The binder covers a patch of helices on truncated TetR, the tetracycline-responsive repressor from Pseudomonadota. The middle of the patch is greasy and aromatic, one edge carries several positive charges, and polar side chains are scattered around it.

Target, truncated TetR: MAKLDKEQVIDNALILLNEVGIEGLTTRKLAQKIGVEQPTLYWHVKNKRALLDALAETILQKHHHHVLPLPNETWQDFLRNNAKSFRQALLMYRDGGKIHAGTRPSESQFETSEQQLQFLCDAGFSLSQAVYALSSIAHFTLIHTNI

Starting binder, a 74-residue minibinder: EEEEELLELMIELIELYQEFSKKSSDPEEQREILKIIVEAMQMMSSSSQASSRSDVKKLIRELMEKMKEIAEEV

A model of the two together, with the target as the first chain:
């Protein structure tokens, strides 16, 4: 109805994802779903890889809210709440975990990771322990959403 | 839920790992403890709920026993 913008493209892609899964998601099907020609869609999304990267980032932005510790939160509570927040975000859409596993971290995700590491180090972890703890929690969560 | 129980065990393992590293200076003990922790983490990632939970609890008891031995030395 109105002009096509990137937010509308992504929102329709998330709906399509639930209908066809990651394997069935193509830019051709997305253009068809929105009712636009492929060149019009190309202005917003160059290819499937770019689409999946945008979906992965958007899923986390919309649904993963406990990315940094709250005031007075213990490191145990933070890891628990972060894992639960991450899991619920990945379960919002069909194949959400697979999309996340196949995409590369954004710059904002690196900045968030640095703050998480600093929080754990301030709580008494060595850097290697902090990396291991965050990686283990994220990996556990990702594996248990893909199955 | 079963996944929440495994998450709690994982957090307990991470806590024991952090505490053990503060108390031990023996490289052989540190290597042994890390080996147990890695094994437990792999079990939680790849095994069924009931088997994984029981095996992880067993490894946690091993870690606690080793930490007790170190505390007796100090």
């Amino acid at each position: 109805m109105a002009k096509l913008d990137k937010e509308q493209v992504i929102d329709n892609a998330l709906i399509l994802l639930n209908e066809v899964g990651i394997e069935g998601l193509t830019t051709r099907k997305l253009a068809q779903k929105i009712g636009v020609e492929q060149p019009t869609l190309y202005w917003h999304v160059k290819n499937k890889r770019a689409l999946l990267d945008a979906l992965a980032e958007t899923i986390l932005q919309k649904h993963h809210h406990h990315v940094l510790p709250l005031p007075n939160e213990t490191w145990q509570d933070f890891l628990r709440n972060n894992a639960k927040s991450f899991r619920q975000a990945l379960l919002m859409y069909r194949d959400g975990g697979k999309i996340h596993a196949g995409t590369r971290p954004s710059e904002s995700q690196f900045e968030t990771s640095e703050q998480q590491l600093q929080f754990l180090c301030d709580a008494g972890f060595s850097l290697s322990q902090a990396v291991y703890a965050l990686s283990s929690i994220a990996h556990f969560t990702l594996i248990h959403t893909n199955i | 839920e079963e996944e929440e129980e495994l998450l709690e065990l994982m957090i307990e393992l991470i806590e024991l790992y952090q505490e053990f590293s503060k108390k031990s200076s023996d490289p052989e003990e540190q290597r042994e403890i890390l080996k147990i922790i890695v094994e437990a983490m792999q079990m939680m990632s790849s095994s069924s709920q009931a088997s994984s939970r029981s095996d992880v609890k067993k490894l946690i008891r091993e870690l606690m026993e080793k930490m007790k031995e170190i505390a007796e030395e100090v």

On the target, W75, L79, A133, I137 and F140 make up much of the greasy ground, with F125 in a nearby loop. R80, K84 and R87 supply the positive charge, while Q76, Q129, Y132 and H144 offer polar groups. The binder lays helix 1 along this surface, with L6, L7, M10, I11 and I14 against the greasy part and E8 paired with the target's R80. Helix 2 adds M41 near Y132 and M44 near H144.

Structures and outcomes alike are computed by a structure prediction model; no experiment has confirmed any of them. Each variant below is compared with the reference, the best design so far, which at first is the starting binder.

### S21R, V38A and M44F

This variant changes one residue in helix 1, S21R, and two in helix 2, V38A and M44F. It is predicted to bind far worse, so the reference stays. In the reference, S21 hydrogen-bonds to the target's Q129, V38 only grazes Y132, and the backbone of M44 hydrogen-bonds to H144. The model finds no docked arrangement it trusts for the variant, so there are no new contacts to compare. Arginine is much larger than serine and charged, which may make it hard to fit at position 21, but the three mutations aren't separated.

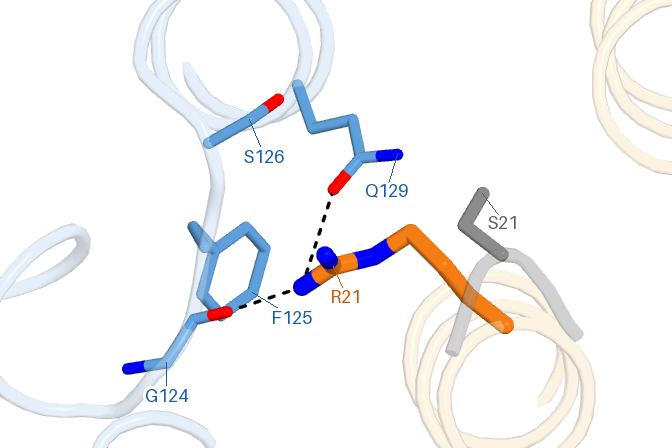
S21R, with the old side chain in gray, the new one in orange and the target's G124, F125, S126 and Q129 in blue. Dashes in these pictures mark polar contacts in a single prediction; the discussion ignores those that don't recur across predictions.

### E3A, E15P and Y17A

All three mutations fall in helix 1: E3A, E15P and Y17A. The calculation strongly disfavors the set, and the reference is unchanged. Before the change, E3 rests on the target's H144, E15 touches W75 and hydrogen-bonds to Q76, and Y17 sits against Q129 and Y132, with its backbone hydrogen-bonded to Q129. Again no reliable docking emerges. Proline disrupts helices, so E15P probably disturbs the very element that carries most of the interface, though the two alanines also remove contact.

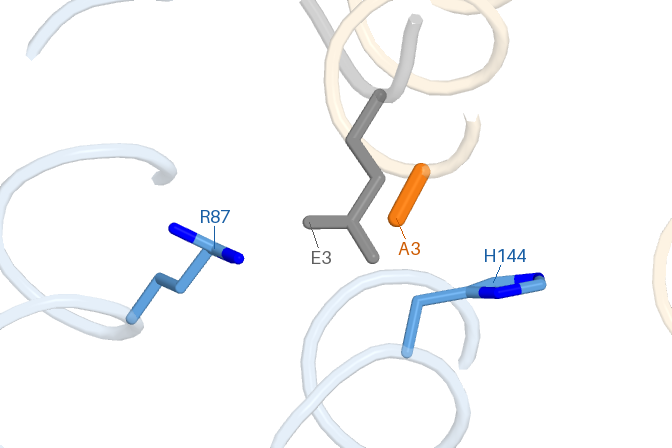
E3A, beside the target's R87 and H144.

### L7Q, E8W and E15M

Helix 1 changes again, with L7Q, E8W and E15M. This variant is predicted to bind far worse, and the reference holds. L7 had been lying on the target's R80, A83 and F140, E8 had formed a salt bridge with R80, and E15 had touched W75 and hydrogen-bonded to Q76. The model offers no trustworthy placement for the replacements. One likely factor is that tryptophan has no negative charge to offer R80; the polar glutamine at position 7 may hurt as well.

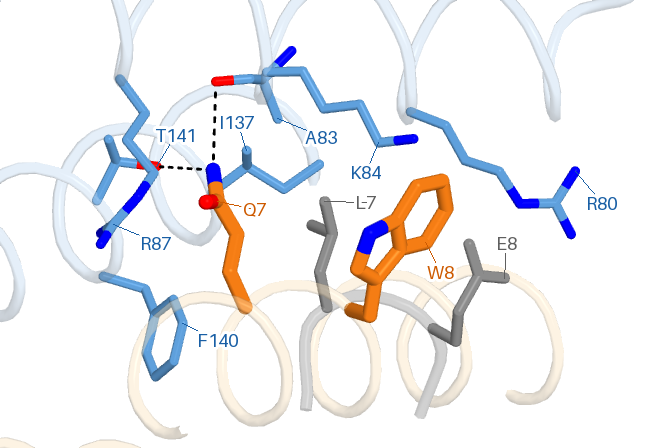
L7Q and E8W, near the target's R80, A83, K84, R87, I137, F140 and T141.

### E8W, I14E and S21Y

Here E8W returns, joined by I14E and S21Y, all in helix 1. The prediction is again far worse, and the reference remains in place. I14 is central to the greasy contact, touching W75, F125, A133 and I137 on the target; E8 pairs with R80, and S21 hydrogen-bonds to Q129. No dependable pose is found for the variant. A charged glutamate is a poor match for such greasy surroundings, so I14E is a plausible contributor, but its share can't be isolated.

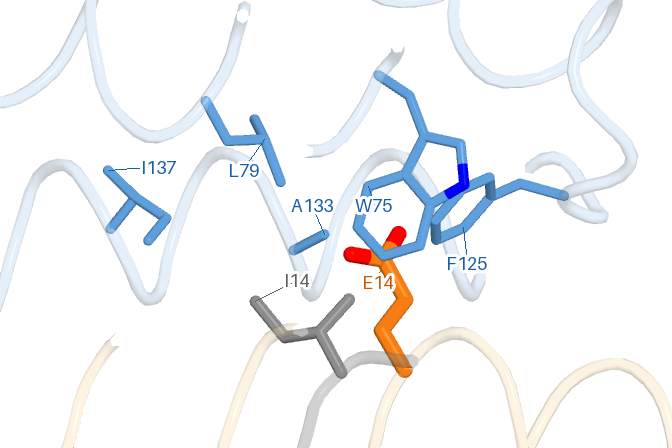
I14E, with the variant laid onto the earlier design's pose, among the target's W75, L79, F125, A133 and I137.

### E15D, S45N and S46G

This variant combines E15D in helix 1 with S45N and S46G in helix 2. It is predicted to bind about as well as the reference, which is kept. D15 still touches the target's W75 but no longer hydrogen-bonds to Q76, perhaps because aspartate is shorter than glutamate. N45 stays in light contact with H139, I143 and H144, as S45 did, and now grazes F140 too. Position 46 has no steady contact with the target before or after.

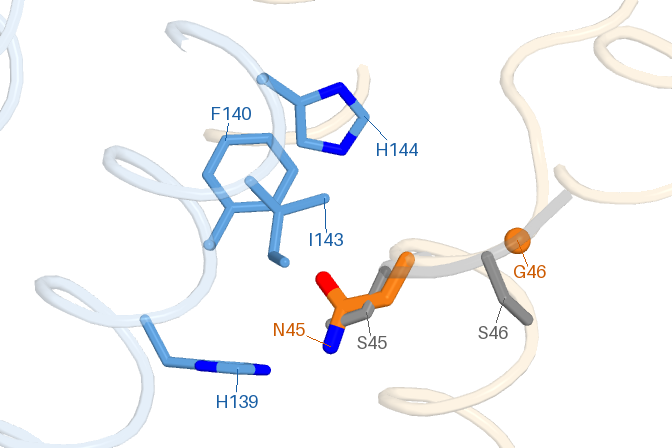
S45N and S46G, near the target's H139, F140, I143 and H144.

### E4D, L34F and V38A

The mutations are E4D in helix 1 and L34F and V38A in helix 2. Together they are predicted to bind better, so all three are carried into a new reference. E4 only brushed the target's K84, whereas D4 forms a salt bridge with R87. L34 had no steady contact; F34 now rests against Y132, where an aromatic ring can offer a broad greasy face. A38 grazes Y132 much as V38 did, and Y17 loses its own contact with that tyrosine. The gain belongs to the set, not to any one mutation.

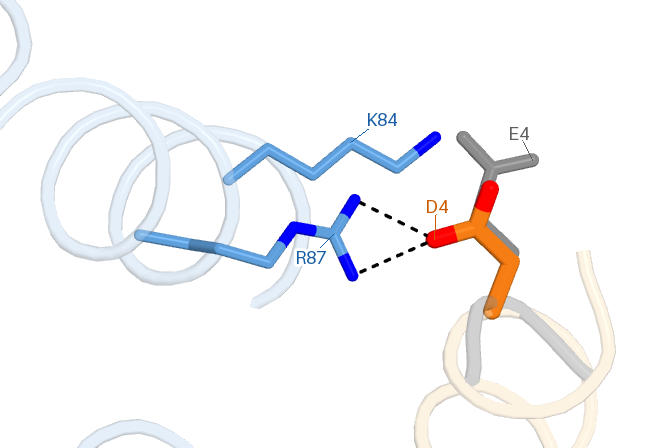
E4D, facing the target's K84 and R87.

### E3I, Y17E, Q18V and I37M

Three changes in helix 1, E3I, Y17E and Q18V, come with I37M in helix 2. The calculation favors this variant over the reference, and all four mutations are kept. E3 had a salt bridge with the target's R87 and touched H144; I3 gives up that charge pairing but lies against R87, F140 and H144. E17 keeps a hydrogen bond to Q129. V18 loses the hydrogen bonds Q18 made to the backbone of A123 and G124, yet stays on F125, and M37 makes firmer contact with Y132. D4 loses its salt bridge with R87. Greasier side chains at 3 and 18 may suit F140 and F125 better.

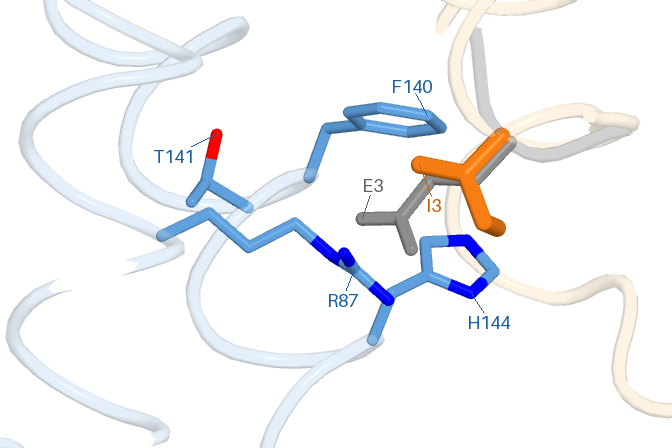
E3I, near the target's R87, F140, T141 and H144.

### I3A, E15L and V18I

The next mutations, I3A, E15L and V18I, are all in helix 1. The variant is predicted to bind far worse than the reference, which stays. A3 keeps H144 on the target, now with a backbone hydrogen bond, but loses R87 and F140. L15 and I18 actually touch more residues than before: L15 reaches W75, Q76, L79 and R80, and I18 reaches W75, F125 and A133. The whole binder shifts, however, and L6 and L7 lose several contacts. The local gains don't explain the result; the shift may matter more.

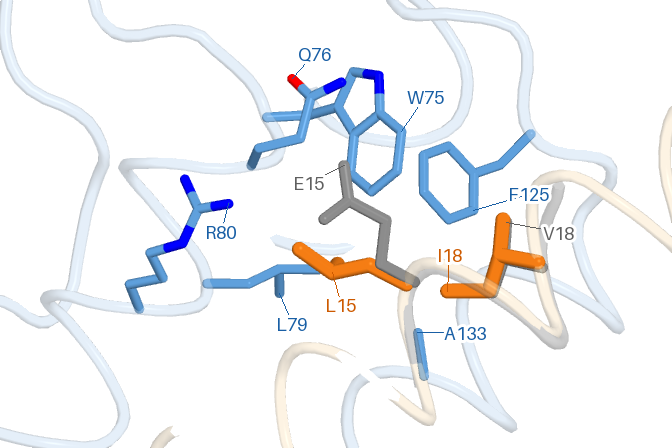
E15L and V18I, with the old binder laid onto the new pose, around the target's W75, Q76, L79, R80, F125 and A133.

### E8W, M10I and M41V

This variant has E8W and M10I in helix 1 and M41V in helix 2. It is predicted to bind worse, and the reference is retained. W8 has no steady contact, so E8's salt bridge with the target's R80 is gone, although D4 now pairs with R80 and K84. I10 touches I137 and F140, just as M10 did. V41 only grazes Y132 and S136, where M41 had rested firmly on Y132. Valine's smaller size could account for that weaker contact.

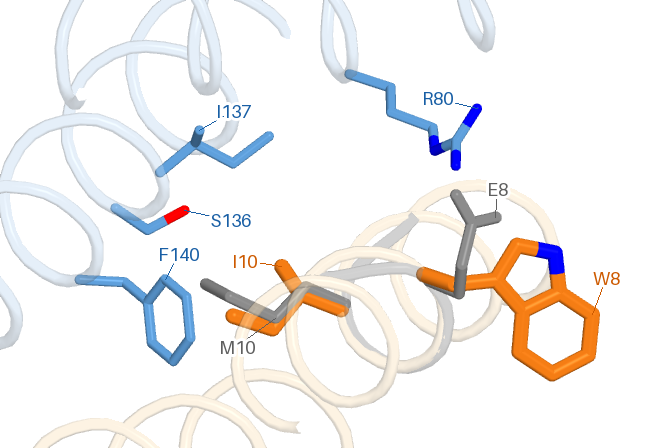
E8W and M10I, by the target's R80, S136, I137 and F140.

### E29K, M41F and S45D

All three mutations, E29K, M41F and S45D, lie in helix 2. The variant is predicted to bind better, so it becomes the reference with all three in place. F41 rests on the target's Y132 and S136, where M41 reached only Y132; the larger aromatic side chain may help there. D45 trades a spread of glancing contacts for a firmer one with I143. K29, like E29, has no steady contact. In helix 1, L7 gains I137, M10 gains S136 and I11 gains W75.

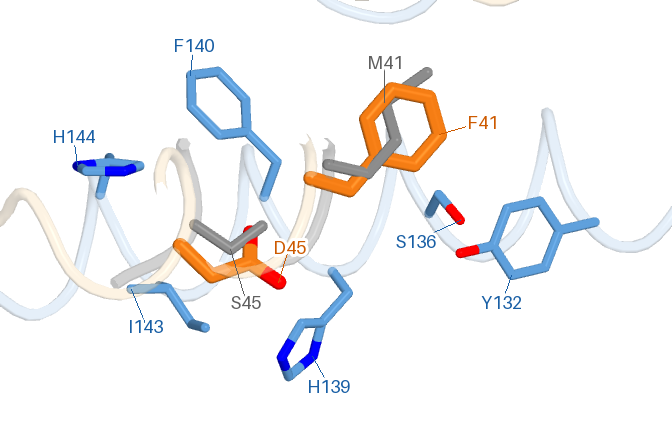
M41F and S45D, near the target's Y132, S136, H139, F140, I143 and H144.

### E8V, E17V and F41E

Two helix 1 glutamates become valine, E8V and E17V, while helix 2 takes F41E. The calculation disfavors this variant by a large margin, and the reference stands. V8 has no steady contact, so the salt bridge with the target's R80 is lost. V17 only grazes Q129, with no hydrogen bond, and E41 keeps Y132 but not S136. M44 also loses its backbone hydrogen bond to H144. Valine can't replace the charge of E8, which may be part of the drop.

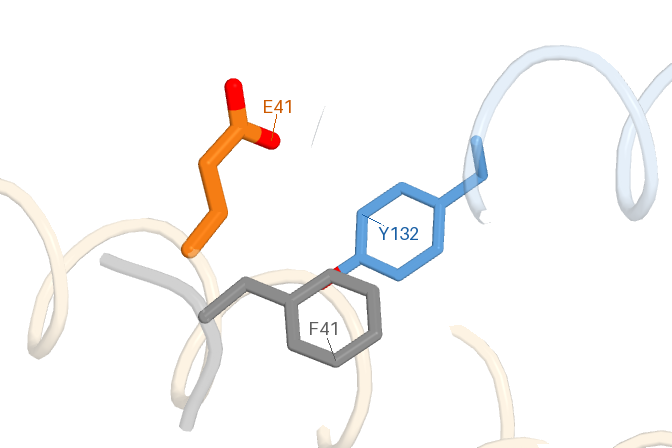
F41E, with the old binder laid onto the new pose, beside the target's Y132.

### L6N, I11D, E15N and F34L

Helix 1 receives L6N, I11D and E15N, and helix 2 receives F34L. This variant is predicted to bind far worse, leaving the reference as it was. L6 had covered the target's F140, I11 had touched W75, Q76, L79 and R80, E15 had hydrogen-bonded to Q76, and F34 had rested on Y132. The model can't place the variant with confidence. Putting polar asparagine and charged aspartate where greasy side chains had been is a likely burden, though no single mutation can be blamed.

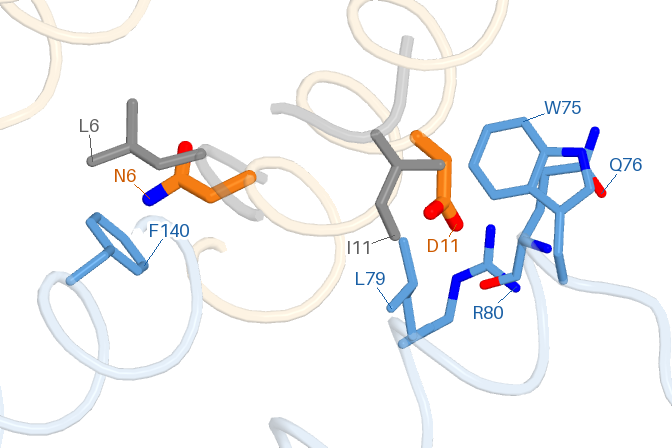
L6N and I11D, with the variant laid onto the earlier design's pose, near the target's W75, Q76, L79, R80 and F140.

### E8D, E17Q and R53H

This set joins E8D and E17Q in helix 1 with R53H in helix 3. The prediction is about level with the reference, which is kept. D8 retains the salt bridge with the target's R80, as expected from its matching negative charge. Q17 stays against Q129 but loses the hydrogen bond. R53 had only skimmed H144 and I147, and H53 has no steady contact. Elsewhere, S48 gains H144 while K22 loses G124.

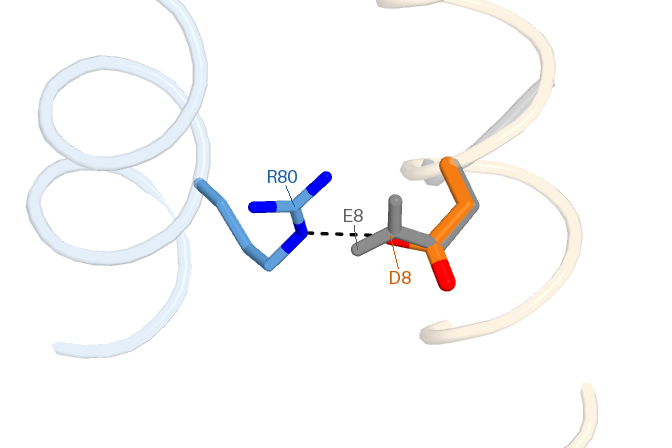
E8D, facing the target's R80.

### F34E, M44K and R53Y

The changes are F34E and M44K in helix 2 and R53Y in helix 3. The variant is predicted to bind far worse, so the reference is untouched. E34 loses F34's contact with the target's Y132, plausibly because it lacks the greasy aromatic ring. K44 still touches F140, but its backbone hydrogen bond to H144 is gone. Y53 does gain firmer contact with H144. In helix 1, L7, M10 and I11 each lose a contact.

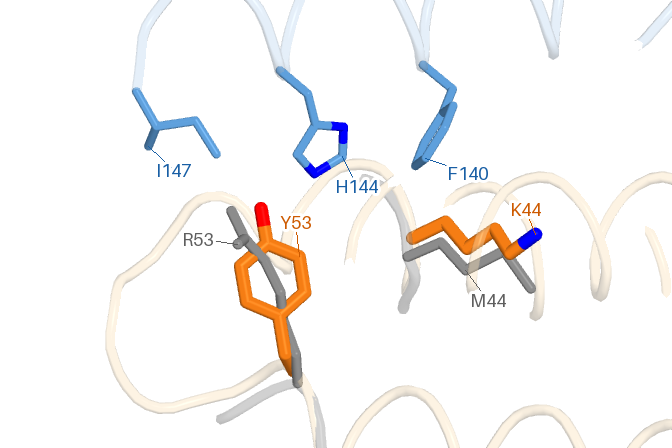
M44K and R53Y, around the target's F140, H144 and I147.

### E8D, E15L and M44A

E8D appears again, now with E15L in helix 1 and M44A in helix 2. This combination is predicted to bind far worse, and the reference carries on. D8 pairs with the target's K84 instead of R80. L15 touches W75, Q76 and L79 but can't hydrogen-bond through its greasy side chain. A44 keeps both F140 and the backbone hydrogen bond to H144, so its contacts offer no explanation. The binder also shifts, and L7 loses R80 and A83.

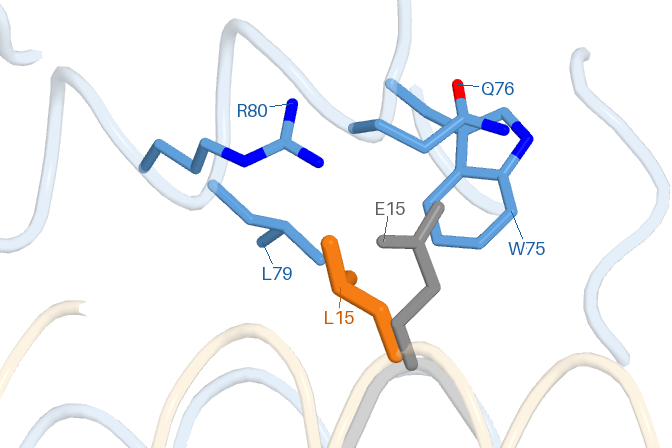
E15L, with the old binder laid onto the new pose, beside the target's W75, Q76, L79 and R80.

### E1I, L7M and F34A

This variant changes the leading loop with E1I, helix 1 with L7M and helix 2 with F34A. It is predicted to bind worse, and the reference is kept. Position 1 has no steady contact either way. M7 keeps the target's A83 and I137 and gains F140, but loses R80. A34 no longer reaches Y132, most simply because alanine is so much smaller than phenylalanine. I11 also loses L79.

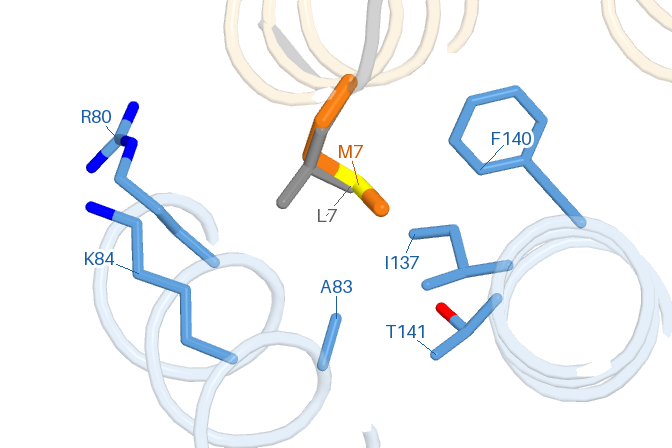
L7M, near the target's R80, A83, K84, I137, F140 and T141.

### D4E, I14V, V18S and A38M

Helix 1 takes D4E, I14V and V18S, and helix 2 takes A38M. The calculation disfavors the set, so the reference doesn't change. E4 makes firmer contact with the target's K84, and M38 with Y132. Against that, V14 keeps W75, F125 and A133 but loses I137, while S18 only skims F125 and Q129. Smaller or more polar side chains at 14 and 18 probably cover the greasy surface less well.

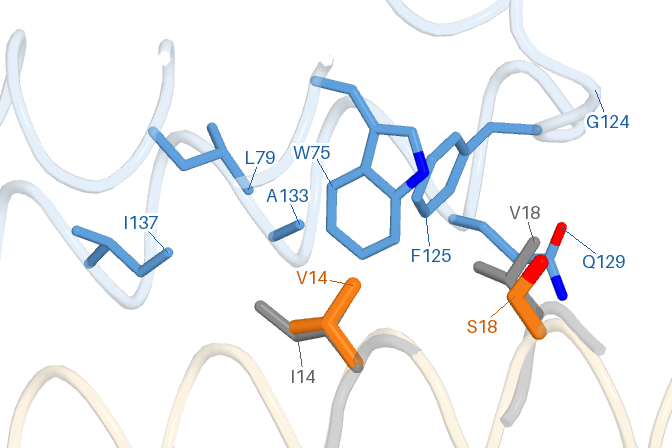
I14V and V18S, among the target's W75, L79, G124, F125, Q129, A133 and I137.

### E8M, M10L and S48A

The mutations are E8M and M10L in helix 1 and S48A in the loop after helix 2. Together they are predicted to bind worse, and the reference remains. M8 still touches the target's R80 but, being uncharged, can't form the salt bridge. L10 keeps F140 and loses S136 and I137. A48 gives up its contact with I147 and only grazes I143 and H144.

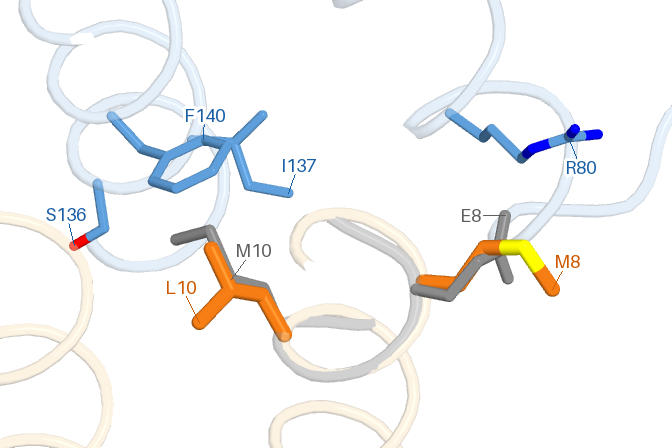
E8M and M10L, by the target's R80, S136, I137 and F140.

### E15F, E17R, V18A and S47A

Helix 1 carries E15F, E17R and V18A, and the loop after helix 2 carries S47A. The variant is predicted to bind far worse, so the reference stays. F15 remains on the target's W75 but loses the hydrogen bond to Q76, which its greasy ring can't make. R17 moves from Q129 to Y132, A18 still touches F125, and A47 loses a faint contact with H144. How much each mutation contributes is unknown.

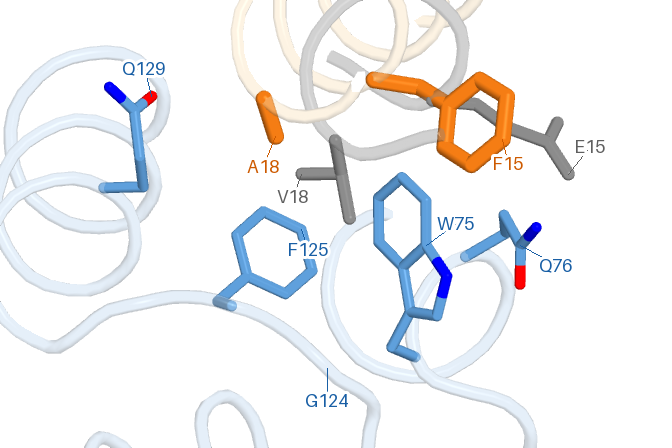
E15F and V18A, near the target's W75, Q76, G124, F125 and Q129.

### The best design and what the target wants

The best design is the reference that took in E29K, M41F and S45D, on top of the seven mutations kept earlier. It is predicted to bind far better than the starting binder.

Final binder: EEIDELLELMIELIELEVEFSKKSSDPEKQREIFKIMAEAFQMMDSSSQASSRSDVKKLIRELMEKMKEIAEEV

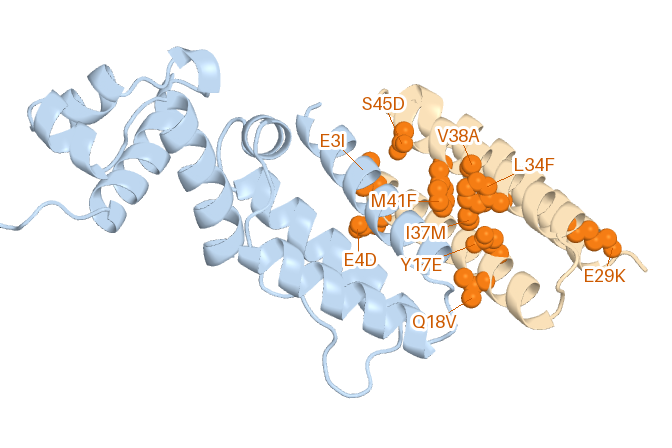
The whole final complex, with the target in pale blue, the binder in pale orange and the side chains that differ from the start as orange spheres.

The predictions favor a greasy stripe along helix 1. L6, L7, M10, I11 and I14 cover the target's surface from W75 to F140, and every set that altered one of them lost ground, whether the new residue was polar or merely a different greasy one. I3 and V18 extend the stripe toward F140 and F125. The changes always came in groups, so the cost of each remains uncertain.

Position 8 wants a negative charge for the target's R80. Every set with tryptophan, valine or methionine there fared worse, while aspartate held level in one set and fell in another that also moved the binder. At position 15, glutamate can touch W75 and hydrogen-bond to Q76; aspartate was tolerated, but every set with a greasy residue, asparagine or proline there did far worse. Position 17 seems to suit glutamate or glutamine near Q129, rather than valine or arginine.

On helix 2, the predictions favor aromatic side chains at 34 and 41, resting on the target's Y132, with M37 beside them. M44 is best left alone, though its replacements were never tested singly. The main things to avoid are charges within the greasy stripe, losing the negative charge opposite R80, and judging a mutation by its number of contacts: E15L touched more of the target, yet both sets containing it were predicted to bind far worse.